The target was a DUF5655 domain-containing protein.

Target sequence: MTDSAEASLELIIERIEREYSNFSVSSRWGRRQLMLDRKMFATFSELDMSFKLGEDQLRQAYSIDGAETWNPKGRKNPPRSWVMVPVSQNRHWMPLALEAAEYLSKSGS

Starting minibinder sequence: QESNVDFSKLSEDERFAIKFFAYYLADKLGDKGKKILKYFPDEEFSEEQYLAFSEEQHKKIAKFAVEVIKTKGSGKAAKEVLELYKEIQ

Structure prediction before any mutation:
Amino acid sequence: MTDSAEASLELIIERIEREYSNFSVSSRWGRRQLMLDRKMFATFSELDMSFKLGEDQLRQAYSIDGAETWNPKGRKNPPRSWVMVPVSQNRHWMPLALEAAEYLSKSGS
Amino acid sequence: QESNVDFSKLSEDERFAIKFFAYYLADKLGDKGKKILKYFPDEEFSEEQYLAFSEEQHKKIAKFAVEVIKTKGSGKAAKEVLELYKEIQ
Repeated sequence: MTDSAEASLELIIERIEREYSNFSVSSRWGRRQLMLDRKMFATFSELDMSFKLGEDQLRQAYSIDGAETWNPKGRKNPPRSWVMVPVSQNRHWMPLALEAAEYLSKSGS
Repeated sequence: QESNVDFSKLSEDERFAIKFFAYYLADKLGDKGKKILKYFPDEEFSEEQYLAFSEEQHKKIAKFAVEVIKTKGSGKAAKEVLELYKEIQ
């Protein structure tokens, strides 16, 4: 696995494309968003990735060093079920992306 | 009620920016801005997608959306949206 955030993202995209025919990547306005049927389950920057997870996996993700509730606007009531994982922990990005895709896939059925 | 923006003539980026802009107004103006969301219904666009962008990106997308509305918008909705944007400036 490379150390670059972009290389990690490319491997994640390749992996998810093989499994989900309804997967797409939005690259609008400098932001990459990973989608199933146009619903976002993860978003990427060179500093971090953030993932929407079910309750159990969200709780487990908080054990990752540097992981935080995703709260980009600093609000009292941030979006629920989202975790941000810094690029320093990008070895965790692939399994989290797969968990987020599965979670979204099951909530749509 | 064709006084609203005609989405059939917009590119995907323009449509995205218009939907994004409705959330931008709601974010910046609260209840006053939220009234605009009724002119731009879209179940596929989410507040979370909006929140994923940085404050600088918010401003860039909003400026693009304003230009789309100025050039391609008409009627009450377009006028109201542009007036609300002035309040943020």

Every structure and binding effect described here was predicted by computation, not measured.

With the binder mutations F16Q, F53N and I61W, engagement with the target was predicted to be impaired relative to the parent, meaning the best design so far (here, the starting one). Binder F16 in helix 1 had rested on target R28 and W29, loop residue F53 on target R31, and I61 in helix 4 on target W29. The mutant could not be placed reliably. Disturbed packing around target W29 was a plausible cause, though no mutation could be singled out.

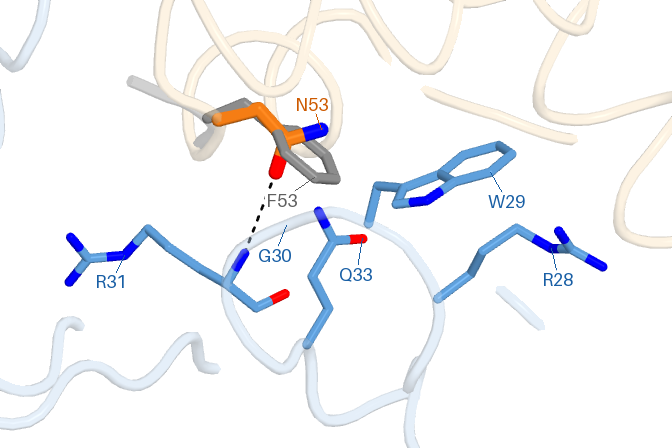
F53N near target R28, W29, R31 and Q33, with the old side chain gray, the new one orange and target residues blue. Here and below, any dashes link polar atoms that lie close in one sampled model; the text goes by what most predictions agree on, which may be fewer bonds.

Per the model, E12A probably did not alter affinity, and the parent was retained. In helix 1, binder E12 had only grazed target R28 and R38, and alanine still grazed R28. The carboxylate apparently contributed little despite the nearby arginines.

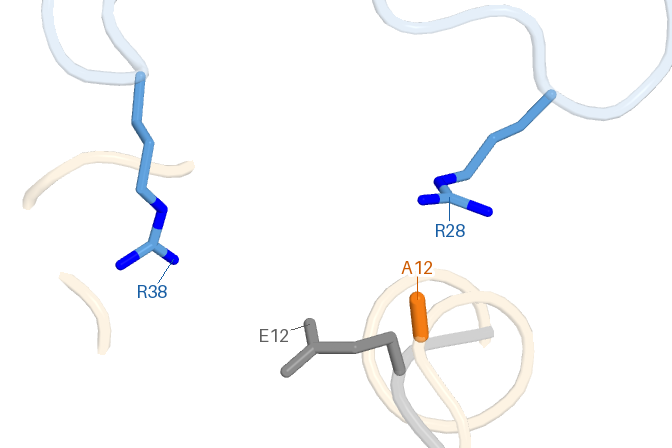
E12A beside target R28 and R38.

The next mutant combined E12W and F64L, and the computed outcome was essentially no change. Binder W12 lay against target R28, while L64 in helix 4 kept the phenylalanine's contact with target W29. The binder's F53 backbone gained a hydrogen bond to target K73, but F16 left target R28, E48 left target P79, and E55 lost its salt bridge to target K73. Gains and losses may have cancelled, and neither mutation was kept.

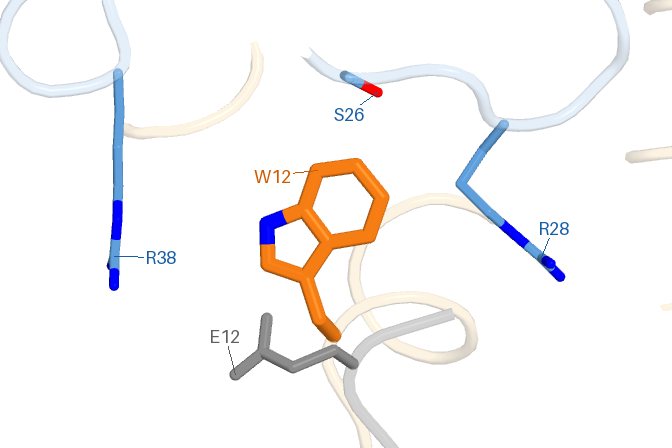
E12W with target S26, R28 and R38.

When the binder took on F64T alone, its predicted engagement was preserved, and the parent stayed in place. Unlike phenylalanine, threonine made no persistent contact with target W29, suggesting that an aromatic ring at this position was dispensable.

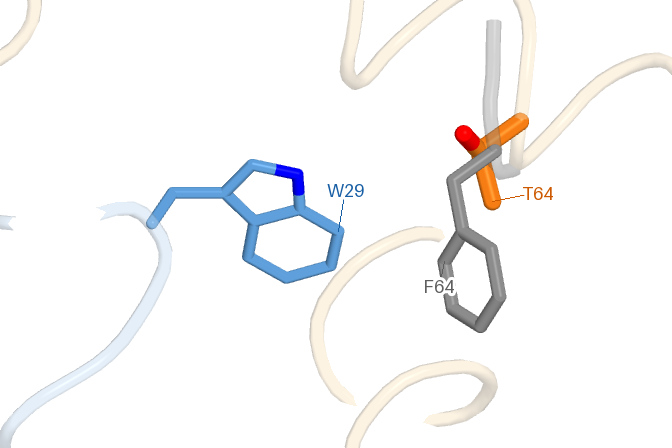
F64T next to target W29.

According to the model, E44H, E48R, S54Y and E55I together lowered affinity sharply. In the parent, loop residue E44 and helix 4 residue E55 formed salt bridges with target R38 and K73, respectively. Binder E48 in helix 3 met target P79, and S54 had no stable partner. The mutant had no dependable binding mode, perhaps because it removed acids and added an arginine opposite a basic surface.

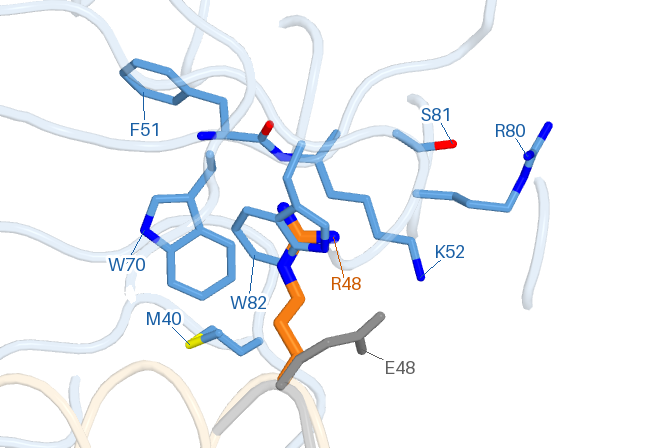
E48R overlaid on the parent's pose, near target M40, K52, W70 and W82.

E48K, L51K and F53Y were introduced together, and the outcome was a large decline in predicted binding. Binder E48 and L51 had both contacted target P79, with L51 also against target K73 and F53 against target R31. The mutant's placement was uncertain. The new helix 3 lysines may have been repelled by target K52, K73 and R75, but individual effects were not separable.

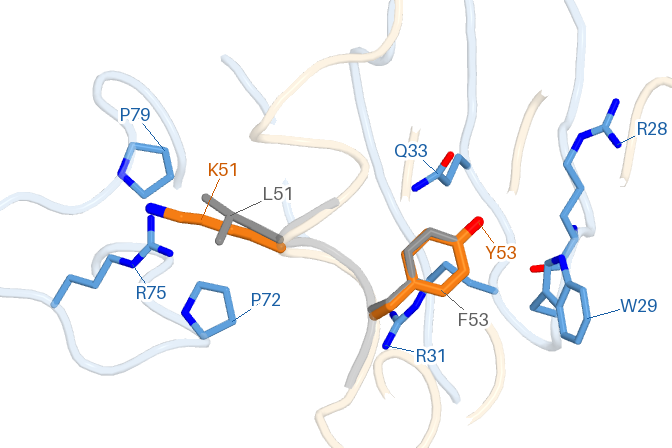
F53Y and L51K overlaid on the parent's pose, near target W29, R31, R75 and P79.

With E44D, Q49N, Y50K and L51A, engagement was expected to be severely impaired. The parent used E44 to pair with target R38, Q49 to contact target Q33 and M40, and L51 to cover target K73 and P79, while Y50 only brushed target K73. No trustworthy complex emerged. The shortened side chains may have fallen short of their partners, and the lysine added positive charge near target K73.

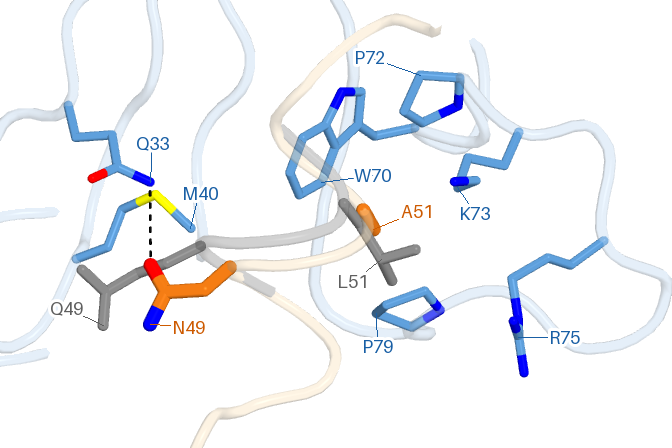
L51A and Q49N with target Q33, M40, K73 and P79.

The model indicated that E48Y, Y50W, A52Y and F64Y probably lowered affinity by a wide margin. Binder A52, at the end of helix 3, had nestled against target T43 and W70 while its backbone hydrogen-bonded to target R31. A tyrosine there may not have fitted. However, the mutant's geometry was unresolved, and the larger side chains facing target P79, K73 and W29 could also have contributed.

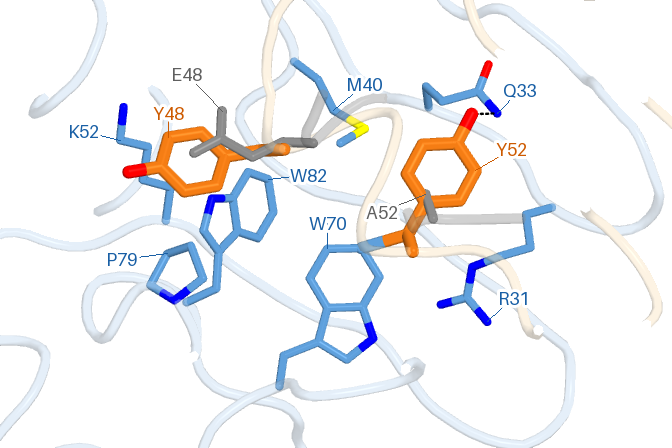
A52Y and E48Y among target R31, K52, W70, P79 and W82.

Another mutant carried L51D, F53T and Q57L, and computed binding declined, again leaving the starting design as parent. Binder L51 had packed against target K73 and P79, F53 had leaned on target R31, and Q57 in helix 4 had hydrogen-bonded to the target W29 backbone. No reliable arrangement was found. Reduced nonpolar surface at binder positions 51 and 53, and leucine's inability to form a side-chain hydrogen bond, were possible explanations.

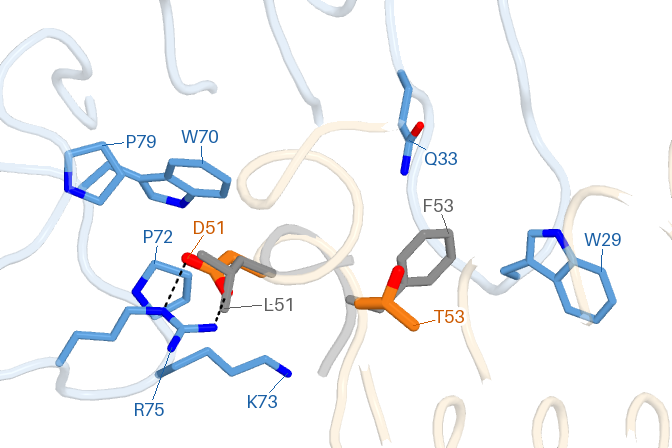
L51D and F53T near target W29, Q33, K73 and P79.

When the binder took on F53Y alone, its predicted engagement was enhanced, and this mutant became the parent. Tyrosine kept the ring's contact with target R31, added packing against target W29 and hydrogen-bonded to the target R28 backbone. The hydroxyl presumably anchored the loop without sacrificing aromatic surface. This also pointed to the lysines as the likelier liability in the earlier mutant containing F53Y.

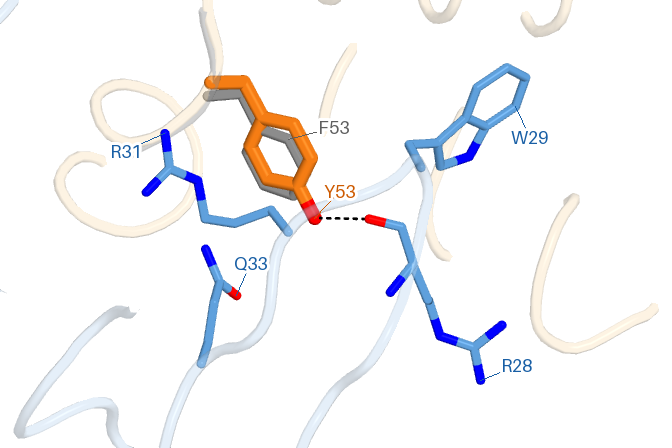
F53Y with target R28, W29, R31 and Q33.

Per the model, N4L, P41N, Q49E and Y53F probably reduced affinity, and they were not kept. Reverting binder Y53 removed its hydrogen bond to target R28 and its packing on target W29. Binder Q49 had hydrogen-bonded to target Q33 and lain across Q33, M35 and M40, whereas glutamate retained only M40. Binder E48 exchanged target P79 for a salt bridge with target K52, apparently without compensating. Loop positions 4 and 41 made no lasting target contact before or after.

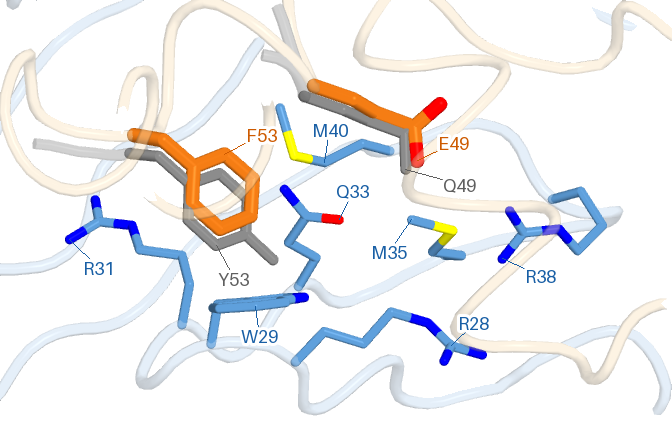
Q49E and Y53F beside target R28, W29, R31, Q33 and M40.

E47N and Y50N were made in helix 3, and the result was a decline in modelled binding. Binder E47 had formed a salt bridge with target R75, while Y50 had scarcely reached target K73. The mutant could not be positioned with confidence. Loss of the charge pair may have mattered, as may any support the tyrosine gave the binder's own fold.

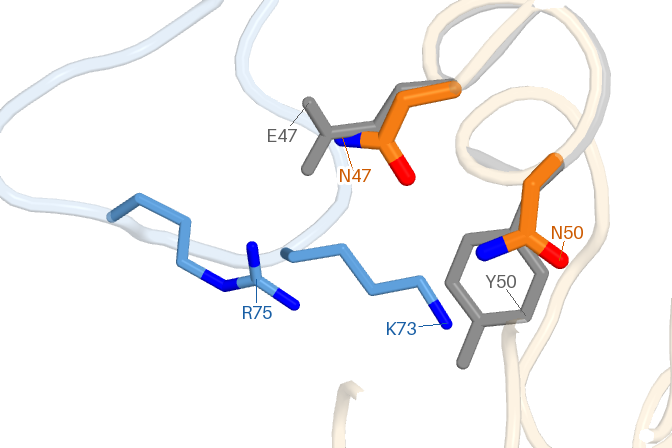
E47N and Y50N near target K73 and R75.

With E2L, Q49R and E55D, engagement was predicted to be enhanced, and all three passed into the new parent. Binder R49 preserved the glutamine's contacts with target Q33, M35 and M40 and added a hydrogen bond to target S26. Binder D55 formed a salt bridge with target K73, which E55 had only skimmed in the preceding parent, although L51 lost its packing on that lysine. Position 2 remained off the interface. Either new polar contact could have accounted for the gain.

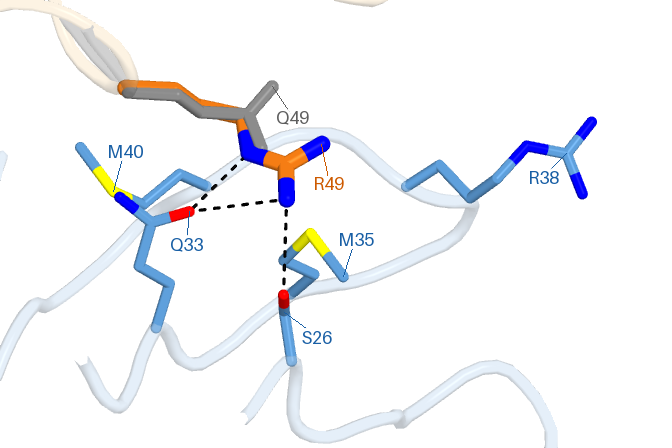
Q49R with target S26, Q33, M35 and M40.

In the model, E12N, D13Y, F16P and E48M lowered affinity greatly, so the parent stood. Binder E12 had been marginal, but D13 had paired with target R28, F16 had covered target R28 and W29, and E48 had lain against target W70, P79 and W82. No credible bound structure was obtained. Besides removing a salt bridge and aromatic packing, the mutations placed a proline in helix 1, which may have distorted it.

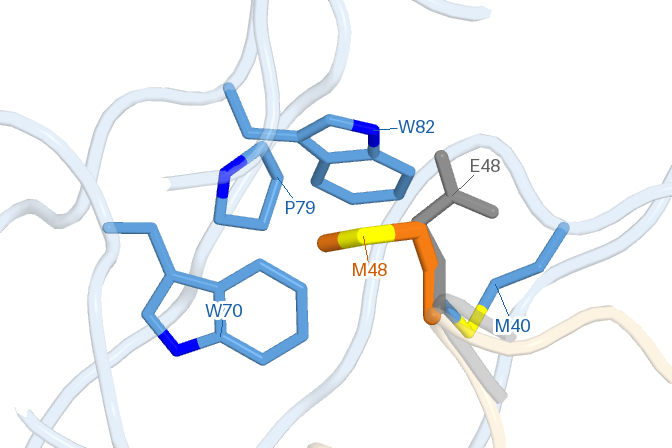
E48M among target M40, W70, P79 and W82.

The binder next received R49M and H58S, and the outcome was an improvement in predicted binding that was carried forward. Binder M49 packed against target Q33 and M40, giving up the arginine's hydrogen bonds and its contact with target M35. In helix 4, S58 kept the histidine's hydrogen bond to target K73 without its packing. Binder E48 moved from target W70 and P79 to a salt bridge with K52 and a hydrogen bond with W82. The binder backbone gained a hydrogen bond from Y50 to target K73 and lost that from A52 to target R31. This rearrangement, or reduced positive charge, may have outweighed the losses.

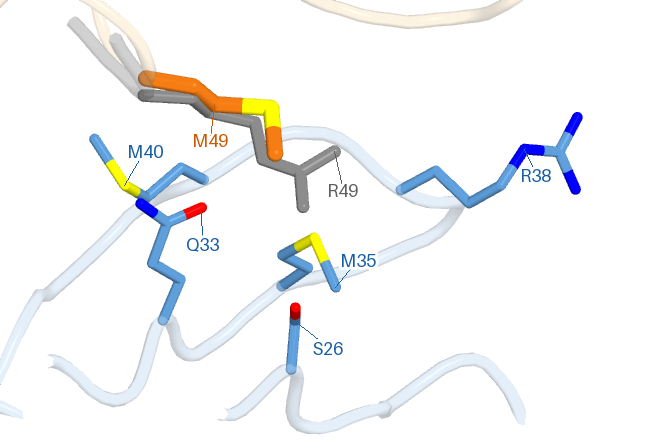
R49M beside target S26, Q33, M35 and M40.

When the binder took on E48H and F64L, its expected engagement was impaired, and the parent was kept. Binder H48 still hydrogen-bonded to and packed against target W82, but simple packing replaced the salt bridge with target K52. Binder L64 hardly reached target W29. New contacts from binder E12, M49 and Y53 to target R28, M35 and Q33, respectively, did not make up the difference. Because F64L had been tolerated in an earlier background, the lost charge pair was the likelier cause.

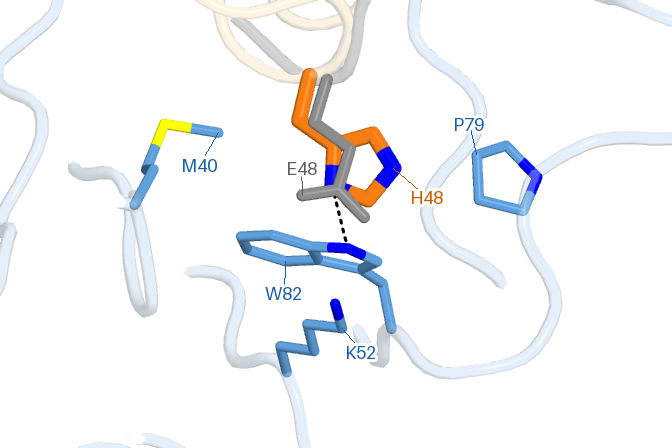
E48H with target M40, K52, P79 and W82.

Per the model, N4K, V5I, Q57E and A62S probably boosted affinity, and all were retained. Binder E57 formed a salt bridge with target R31 in place of the glutamine's hydrogen bond to the target W29 backbone. Binder A52 regained its backbone hydrogen bond to target R31, and Y53 gained one to target Q33. Less favorably, binder E44 stopped packing against target R38, and binder K19 approached that like charge. Positions 4, 5 and 62 had no consistent target contact, making Q57E the most plausible contributor, although it was never tested alone.

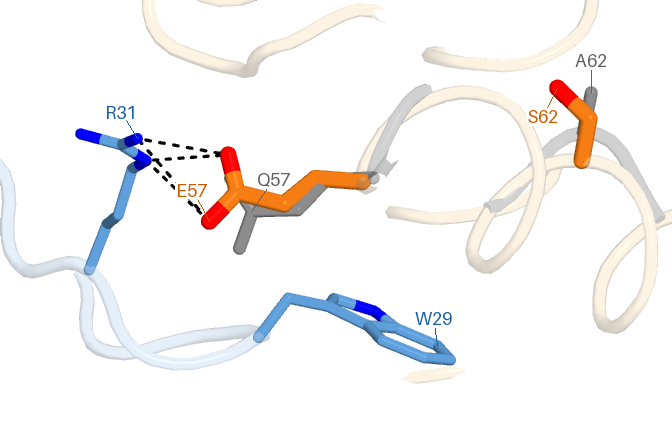
Q57E and A62S shown with target W29 and R31.

This mutant was the best design overall, with a confidently modelled interface and far better predicted binding than the start. It carried E2L, N4K, V5I, Q49M, F53Y, E55D, Q57E, H58S and A62S.

Final sequence: QLSKIDFSKLSEDERFAIKFFAYYLADKLGDKGKKILKYFPDEEFSEEMYLAYSDEESKKISKFAVEVIKTKGSGKAAKEVLELYKEIQ

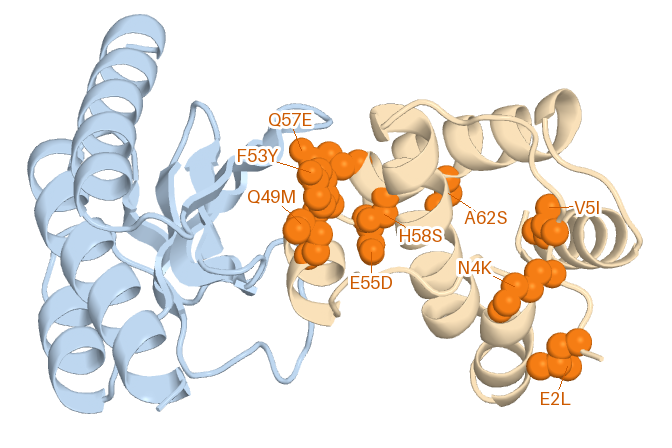
The final complex, with the target pale blue, the binder pale orange and side chains that differ from the start as orange spheres.

Overall, the predictions favored a binder that met this target's basic residues with acids: D13 at target R28, D27 at target R75, E48 at target K52 and E57 at target R31. Helix 3 and the following loop carried the center of the interface. There, the clearest preference was for tyrosine at position 53, combining aromatic packing with a hydrogen bond to the target backbone. The favored design also had methionine at 49 against target Q33 and M40, leucine at 51 against target K73 and P79, a small alanine at 52 against target W70, and a hydrogen-bonding serine at 58 for target K73. Binder F16 and I61 supplied nonpolar cover for target W29, whereas positions 12 and 64 tolerated substitution. The predictions disfavored combinations that removed salt-bridging acids, put positive charge at 48 or either charge at 51, crowded position 52, or replaced F16 with glutamine or proline, although each of these cautions was inferred from mutants bearing several mutations.